The target was a cupin type-2 domain-containing protein.

Target sequence: MIVKKVAEEPLYENPHGVEAVNLYSHPNAVIIRLTLKPGESLRRHETPTDVAFYVLEGKGVVLIGDEKKEVEKDTLIESPADIVHCWYNESNEILRVLVIKAPKPTKPSNFLEPRKQ

Starting minibinder sequence: SEAVRREAERLEEMMFELFKLHGIDLGDAYMFPRKKMTPEDYATYRRYMKRFRELLDILEAER

Predicted complex (target, then binder):
């Protein structure tokens, strides 16, 4: 049995600059817990694999492609591969989101807009 | 600006080279144990990451 407690897991330097804890990394799936303090955001980016977000605590605004929605605790949001997405915590409370990538990506997320040539 | 974009790309490439040097899979980019790198290289990585975030902020403000 492998048990992980979030408080015992390391924090990572990441391009978003928000708290992220890697809970699970396996070829079939990656699970991350994100914490956004009031006023923080998860930067616009694309992930090369399908993602599911599950809101653990609080409420937030999620944007996927051209769609925008405020979502709250106990809500699952599907975010397809290669579609730009971001999150905003516009509330006065902590937002915590479980991020599930399935399968594990083979390359990093993309934070830069496509070049026009 | 294009200059800001090019610098952001350069920093991203430098971080990826550190990942490759230390056997860090690009699928685990930004989510690896600190001890995978030497203390010196991790300090360099942190400097690159901090600057990368600053440049991303600039690019986003330009939109």
């Amino acid at each position: 049995m492998i048990v992980k407690k979030v408080a015992e897991e390391p924090l990572y330097e990441n391009p978003h600059g928000v708290e992220a804890v890697n809970l699970y990394s396996h070829p079939n799936a990656v699970i991350i817990r994100l914490t956004l303090k009031p006023g923080e955001s998860l930067r616009r980016h694309e992930t090369p694999t399908d993602v599911a977000f599950y809101v653990l605590e609080g409420k937030g605004v999620v944007l996927i492609g051209d769609e925008k929605k405020e979502v709250e605790k106990d809500t699952l949001i599907e975010s397809p591969a290669d579609i730009v997405h971001c999150w905003y915590n516009e509330s006065n409370e902590i937002l915590r989101v479980l991020v599930i990538k399935a399968p594990k990506p083979t390359k990093p997320s993309n934070f830069l807009e496509p070049r026009k040539q | 600006s294009e200059a800001v974009r090019r610098e952001a790309e350069r920093l991203e490439e430098m971080m990826f080279e550190l990942f490759k040097l230390h056997g860090i899979d690009l699928g685990d980019a930004y989510m690896f144990p600190r001890k995978k790198m030497t203390p010196e290289d991790y300090a360099t990585y942190r400097r690159y990451m901090k600057r990368f975030r600053e440049l991303l902020d600039i690019l986003e403000a330009e939109r």

All structures, and all gains or losses in binding, were computed rather than measured.

For the first candidate, F19M+R53M, the predicted strength of binding persisted. Binder position 19, in helix 1, made no stable contact with either side chain. In helix 3, Met53 lost the arginine's salt bridge to target Glu13 and hydrogen bond to the Asn14 backbone. It still lay against target Pro15 and gained a backbone hydrogen bond to Arg43, which may have compensated. The starting design remained the template, the best design so far and the basis for further changes.

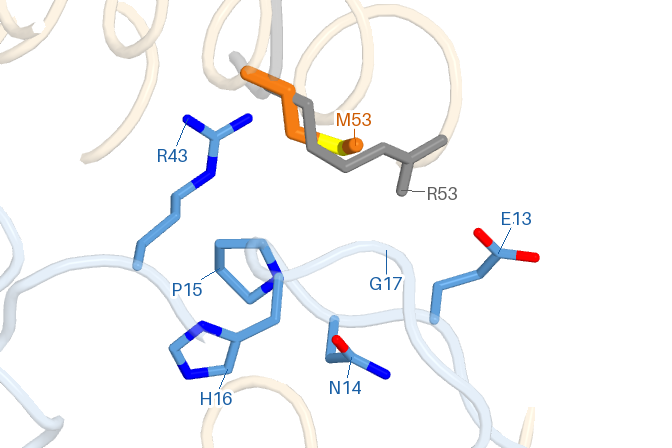
R53M is shown with the old side chain in gray, the new one in orange, and target residues including Glu13, Asn14, Pro15 and Arg43 in blue. Throughout, dashed lines are the polar contacts of just the one model drawn; a bond that most other predictions lack is treated as absent in the text.

M31I+E60L in the binder was expected to leave affinity for the target intact. In helix 2, the shorter Ile31 kept contact with target Asn22 and Ile32 but no longer reached Tyr12. In helix 3, Leu60 gave up the glutamate's packing and salt bridge with target Arg43. These losses appeared tolerable, but the pair was not adopted.

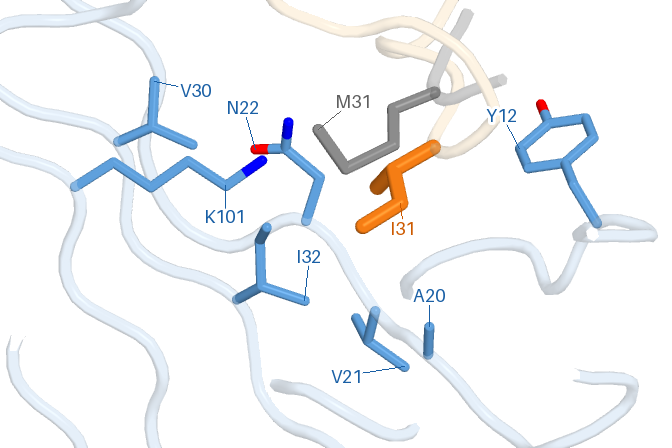
M31I is shown with target Tyr12, Asn22, Val30 and Ile32.

The K20A candidate's modelled affinity was about the same as the template's. Neither lysine nor alanine at this helix 1 position engaged the target, and the template kept Lys20.

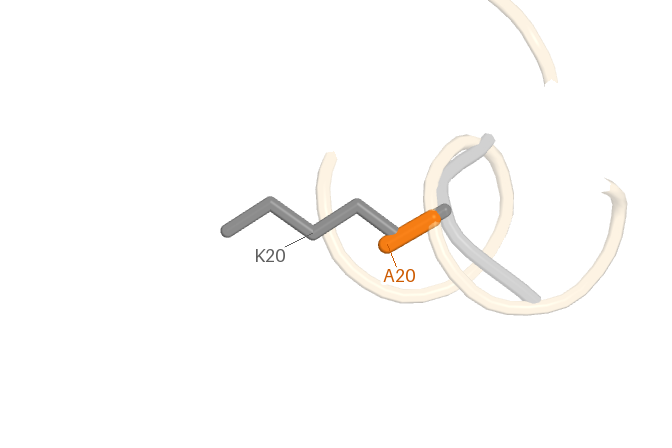
K20A is shown, with no target residue near enough to draw.

As for M14L+R34Q, the binder was predicted to bind better, and this candidate became the template. Neither position 14 in helix 1 nor position 34 in helix 2 contacted the target consistently, before or after. The contacts therefore did not explain the gain, and neither change could be credited alone.

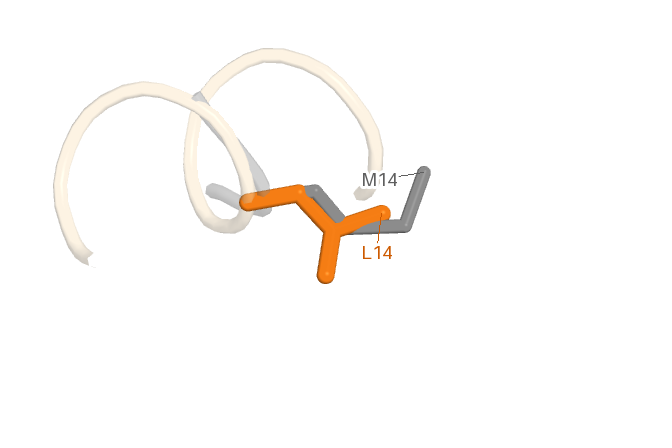
M14L is shown, with no target residue within drawing range.

For E2D+L56Q, the computed strength of binding shrank, and the pair was dropped. The shorter Asp2 in helix 1 lost the salt bridge to target Arg115. In helix 3, Gln56 stayed against target Arg43 but left Phe111, whose ring plausibly suited a nonpolar leucine better. Either loss could have outweighed the new contacts of binder Phe52 with target Phe111 and Leu112.

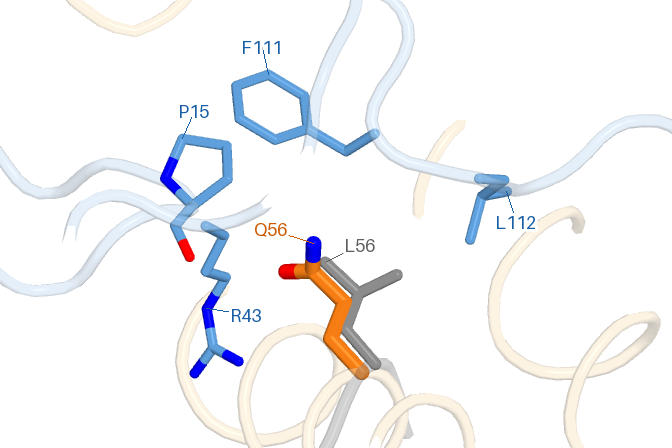
L56Q is shown with target Pro15, Arg43, Phe111 and Leu112.

M31Y was expected to preserve affinity. Like the methionine, Tyr31 rested against target Ala20, Asn22 and Ile32 and made a backbone hydrogen bond to Asn22. It exchanged target Tyr12 and Val21 for Asn14, suggesting that this patch could accommodate an aromatic ring without benefiting from it. The template kept Met31.

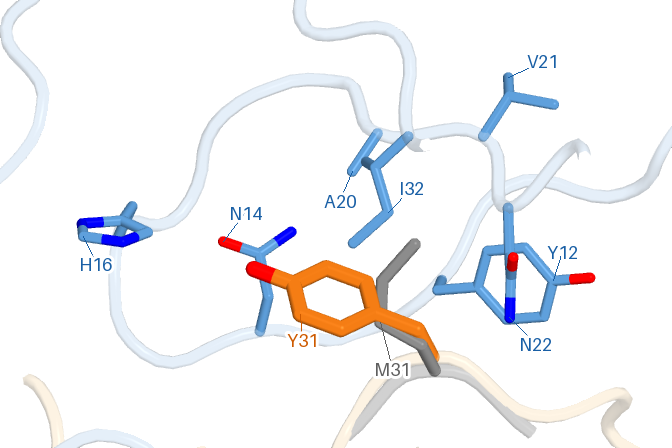
M31Y is shown with target Tyr12, Asn14, Ala20, Asn22 and Ile32.

The predicted affinity of F16A+D28S roughly matched the template's. Truncating Phe16 in helix 1 removed its contact with target Pro108. In the following binder loop, Asp28 had formed a hydrogen bond with target Ser25 and a salt bridge with Lys104, whereas Ser28 made only a hydrogen bond to Lys104. Neither original side chain seemed essential, though both were retained.

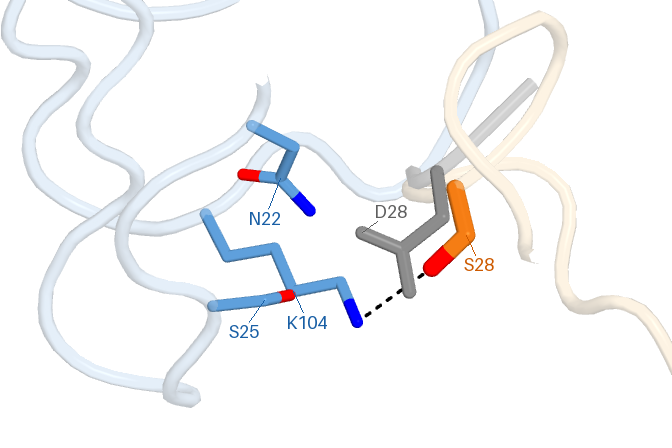
D28S is shown with target Asn22, Ser25 and Lys104.

With L26E, the binder was modelled to bind about as well as before, and the change was set aside. Leu26 in the loop had rested on target Pro108, while the charged glutamate only grazed Thr106, Lys107 and Pro108. The salt bridge from binder Asp25 to target Lys104 and other nearby contacts also lapsed, suggesting that they contributed little.

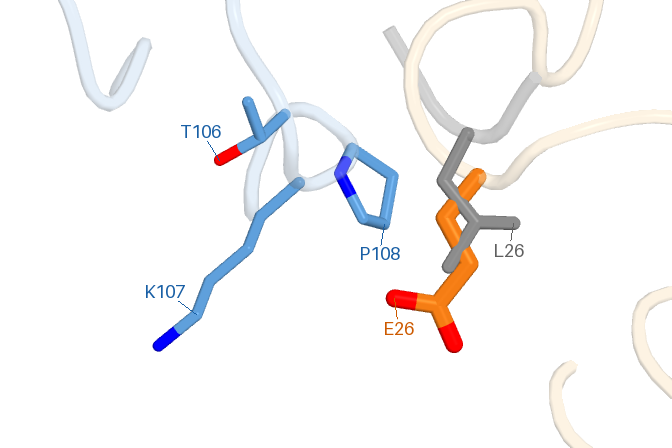
L26E is shown with target Thr106, Lys107 and Pro108.

For E2D+M49W, predicted binding weakened, and the template stood. Met49 in helix 3 had lain along target Glu13, Asn14 and Pro15, but Trp49 touched only Pro15, perhaps because a rigid ring followed this loop less well than a flexible chain. Asp2 again lost the salt bridge to target Arg115, and binder Arg5 also parted from that residue. The effects of the two changes could not be separated.

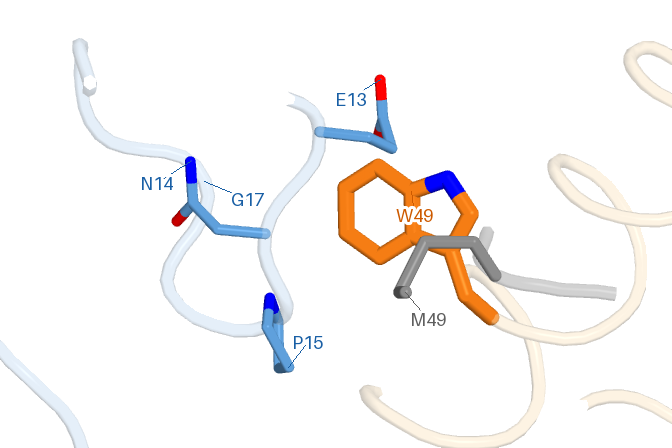
M49W is shown with target Glu13, Asn14, Pro15 and Gly17.

Y30K+R63H was expected to lower affinity and was not carried forward. In helix 2, the Tyr30 ring had covered target Asn14 and Pro15, whereas Lys30 lay against Tyr12. At the binder's C terminus, His63 lost the arginine's packing and salt bridge with target Glu113. Binder Met31 also lost its backbone hydrogen bond to target Asn22, so the cost may have extended beyond the changed positions.

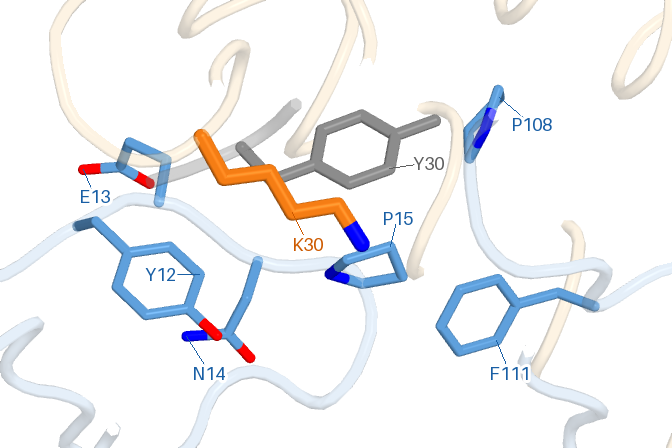
Y30K is shown with target Tyr12, Asn14, Pro15 and Phe111.

The computed affinity of R63G was about level with that of the template, which kept Arg63. Glycine removed the salt bridge to target Glu113 but also a positive charge near target Arg44, and these effects may have cancelled. This tolerance hinted, without proving it, that Y30K had been the costlier change in the preceding pair.

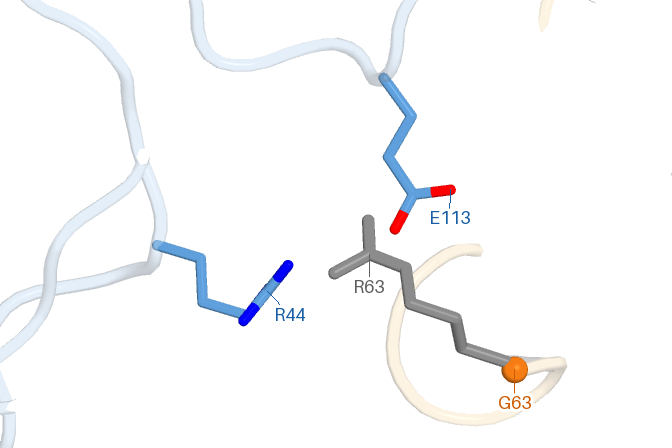
R63G is shown with target Arg44 and Glu113.

As for R53I, the binder ended up with better predicted binding and became the template. Ile53 kept the contact with target Pro15, a suitable partner for a nonpolar side chain, while giving up the polar bonds to Glu13 and Asn14. Helix 2 contacts also shifted: binder Tyr30, Met31 and Phe32 newly met target Tyr12, Val30 and Ser25, respectively, although Tyr30 left target Asn14 and Met31 lost its backbone hydrogen bond. The gain may have come from this repacking as much as from the isoleucine itself.

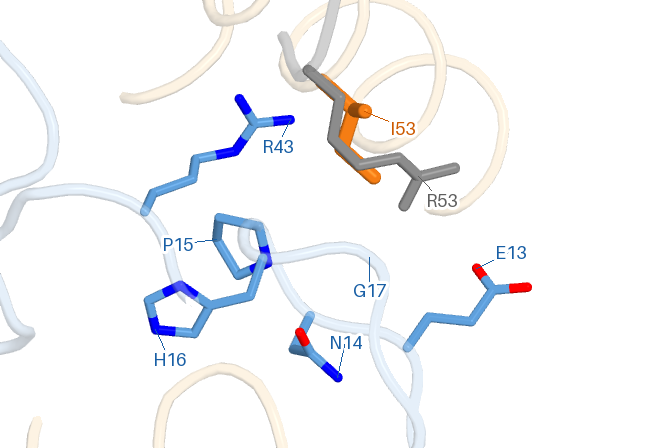
R53I is shown with target Glu13, Asn14, Pro15 and Arg43.

For R46T+L56R, the predicted strength of binding fell sharply, and the pair was rejected. The candidate could not be placed reliably on the target, so its contacts were unknown. In the template's helix 3, Arg46 had formed a salt bridge with target Glu13, and Leu56 had sat against target Arg43 and Phe111. Removing that bridge, placing a positive charge beside target Arg43, or both could have accounted for the loss.

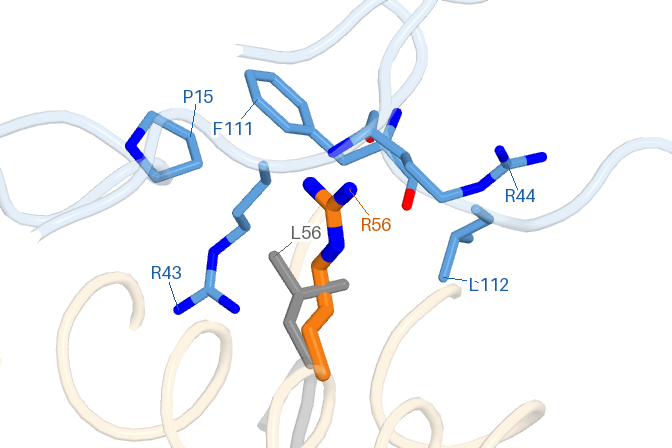
L56R is overlaid on the template's pose, with target Pro15, Arg43, Arg44, Phe111 and Leu112.

The modelled affinity of P33A+I53R was higher than the template's, and both changes were carried forward. The restored Arg53 regained its bonds to target Glu13 and Asn14, stayed on Pro15 and added a backbone hydrogen bond to Arg43. Binder position 33 had no lasting target contact either way, but replacing proline may have steadied helix 2. Because the candidate differed from the earlier M14L+R34Q template only by P33A, the successive gains pointed to a benefit from alanine rather than a general preference for arginine over isoleucine.

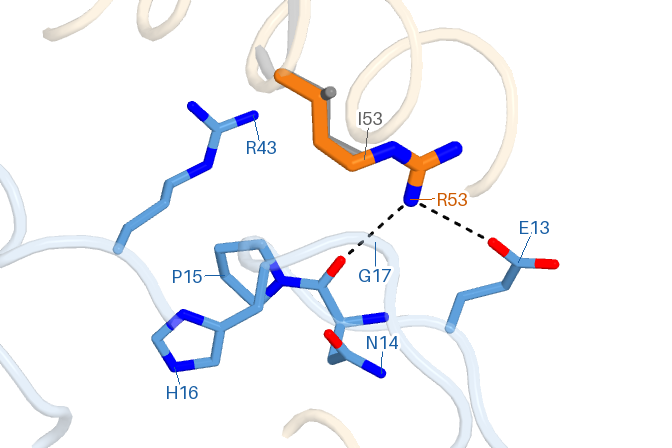
I53R is shown with target Glu13, Asn14, Pro15 and Arg43.

With D25E+L26E, the binder was predicted to bind better, and this candidate became the template. In the binder loop, Glu25 only brushed target Lys104, with which the aspartate had formed a salt bridge, and Glu26 lay on target Pro108 as the leucine had. These contacts did not explain the gain. L26E alone had been neutral on an earlier template, so D25E, the pairing or the changed background could have been responsible.

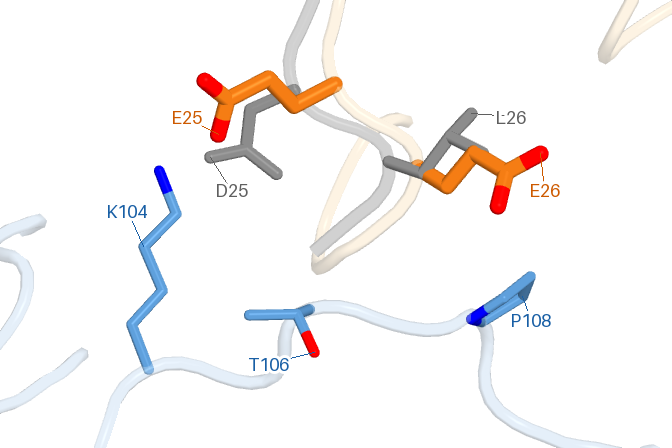
D25E+L26E is shown with target Lys104, Thr106 and Pro108.

For M31L, the computed strength of binding declined, and Met31 was retained. Leu31 still touched target Tyr12 and Asn22 but lost the nonpolar strand residues Val30 and Ile32. The tolerated isoleucine and tyrosine had both kept contact with target Ile32, which suggested that reaching it mattered more than hydrophobicity alone.

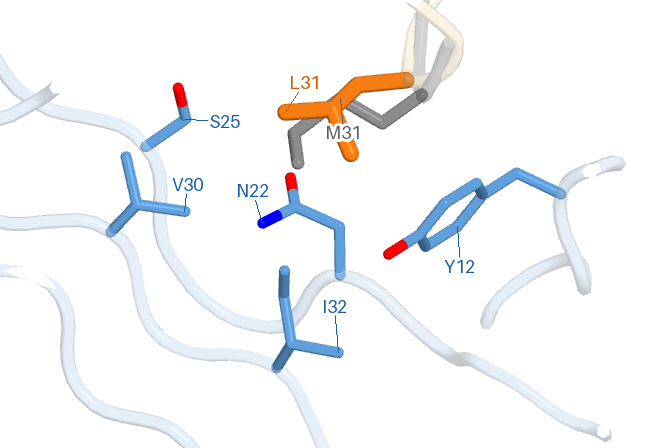
M31L is shown with target Tyr12, Asn22, Val30 and Ile32.

R63L was expected to reduce affinity and was not adopted. Leu63 lost the salt bridge to target Glu113, but glycine had done so without penalty on an earlier template. The difference may have lain in helix 1, where binder Arg5 and Glu9 here lost their packing and salt bridge, respectively, with target Arg115.

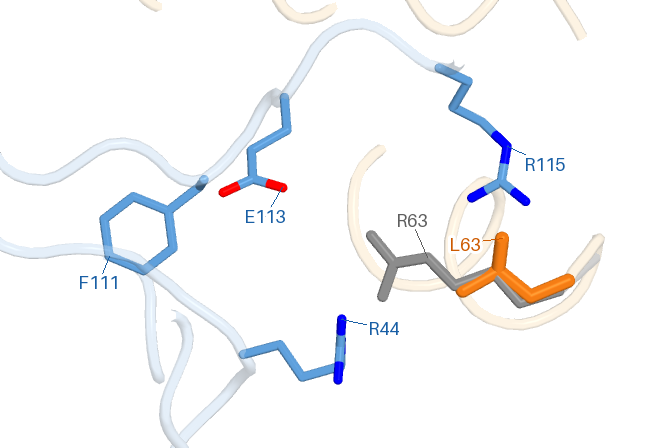
R63L is shown with target Arg44, Phe111, Glu113 and Arg115.

The best design carried M14L+D25E+L26E+P33A+R34Q. It was predicted to bind far better than the starting design, and its interface was modelled with confidence.

Final sequence: SEAVRREAERLEELMFELFKLHGIEEGDAYMFAQKKMTPEDYATYRRYMKRFRELLDILEAER

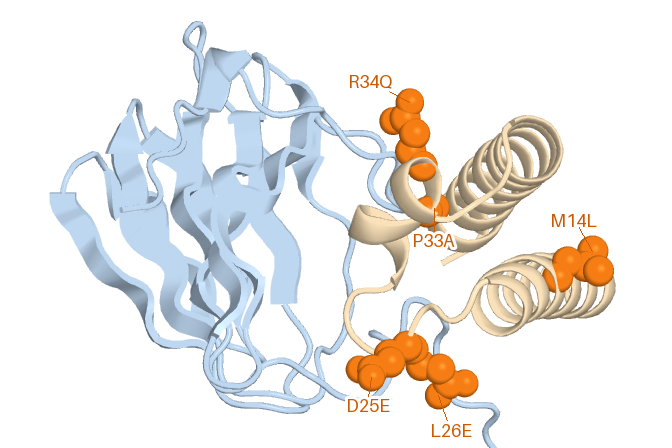
The final complex is shown with the target in pale blue, the binder in pale orange, and side chains that differ from the start as orange spheres.

Overall, the predictions favored a binder that enclosed the target's Tyr12 to Pro15 loop with aromatic Tyr30 and Phe52 and flexible Met49, while binder Arg46 paired with target Glu13. Binder position 53 accepted arginine, isoleucine or methionine, all of which touched target Pro15, and position 31 appeared to need a side chain that reached target Ile32. Nonpolar binder Leu56 lay against target Arg43 and Phe111, with binder Asp57 and the replaceable Glu60 complementing that arginine's charge. Binder Glu2 and Glu9 likewise paired with target Arg115. The predictions also favored an acidic binder loop, with Glu26 on target Pro108 and Asp28 bridging to target Lys101, as well as P33A and M14L+R34Q outside the direct contacts. They disfavored leucine at binder positions 31 and 63. On the evidence of paired changes only, they also argued against aspartate at 2, lysine at 30, tryptophan at 49, glutamine at 56 and, most strongly, threonine at 46 combined with arginine at 56.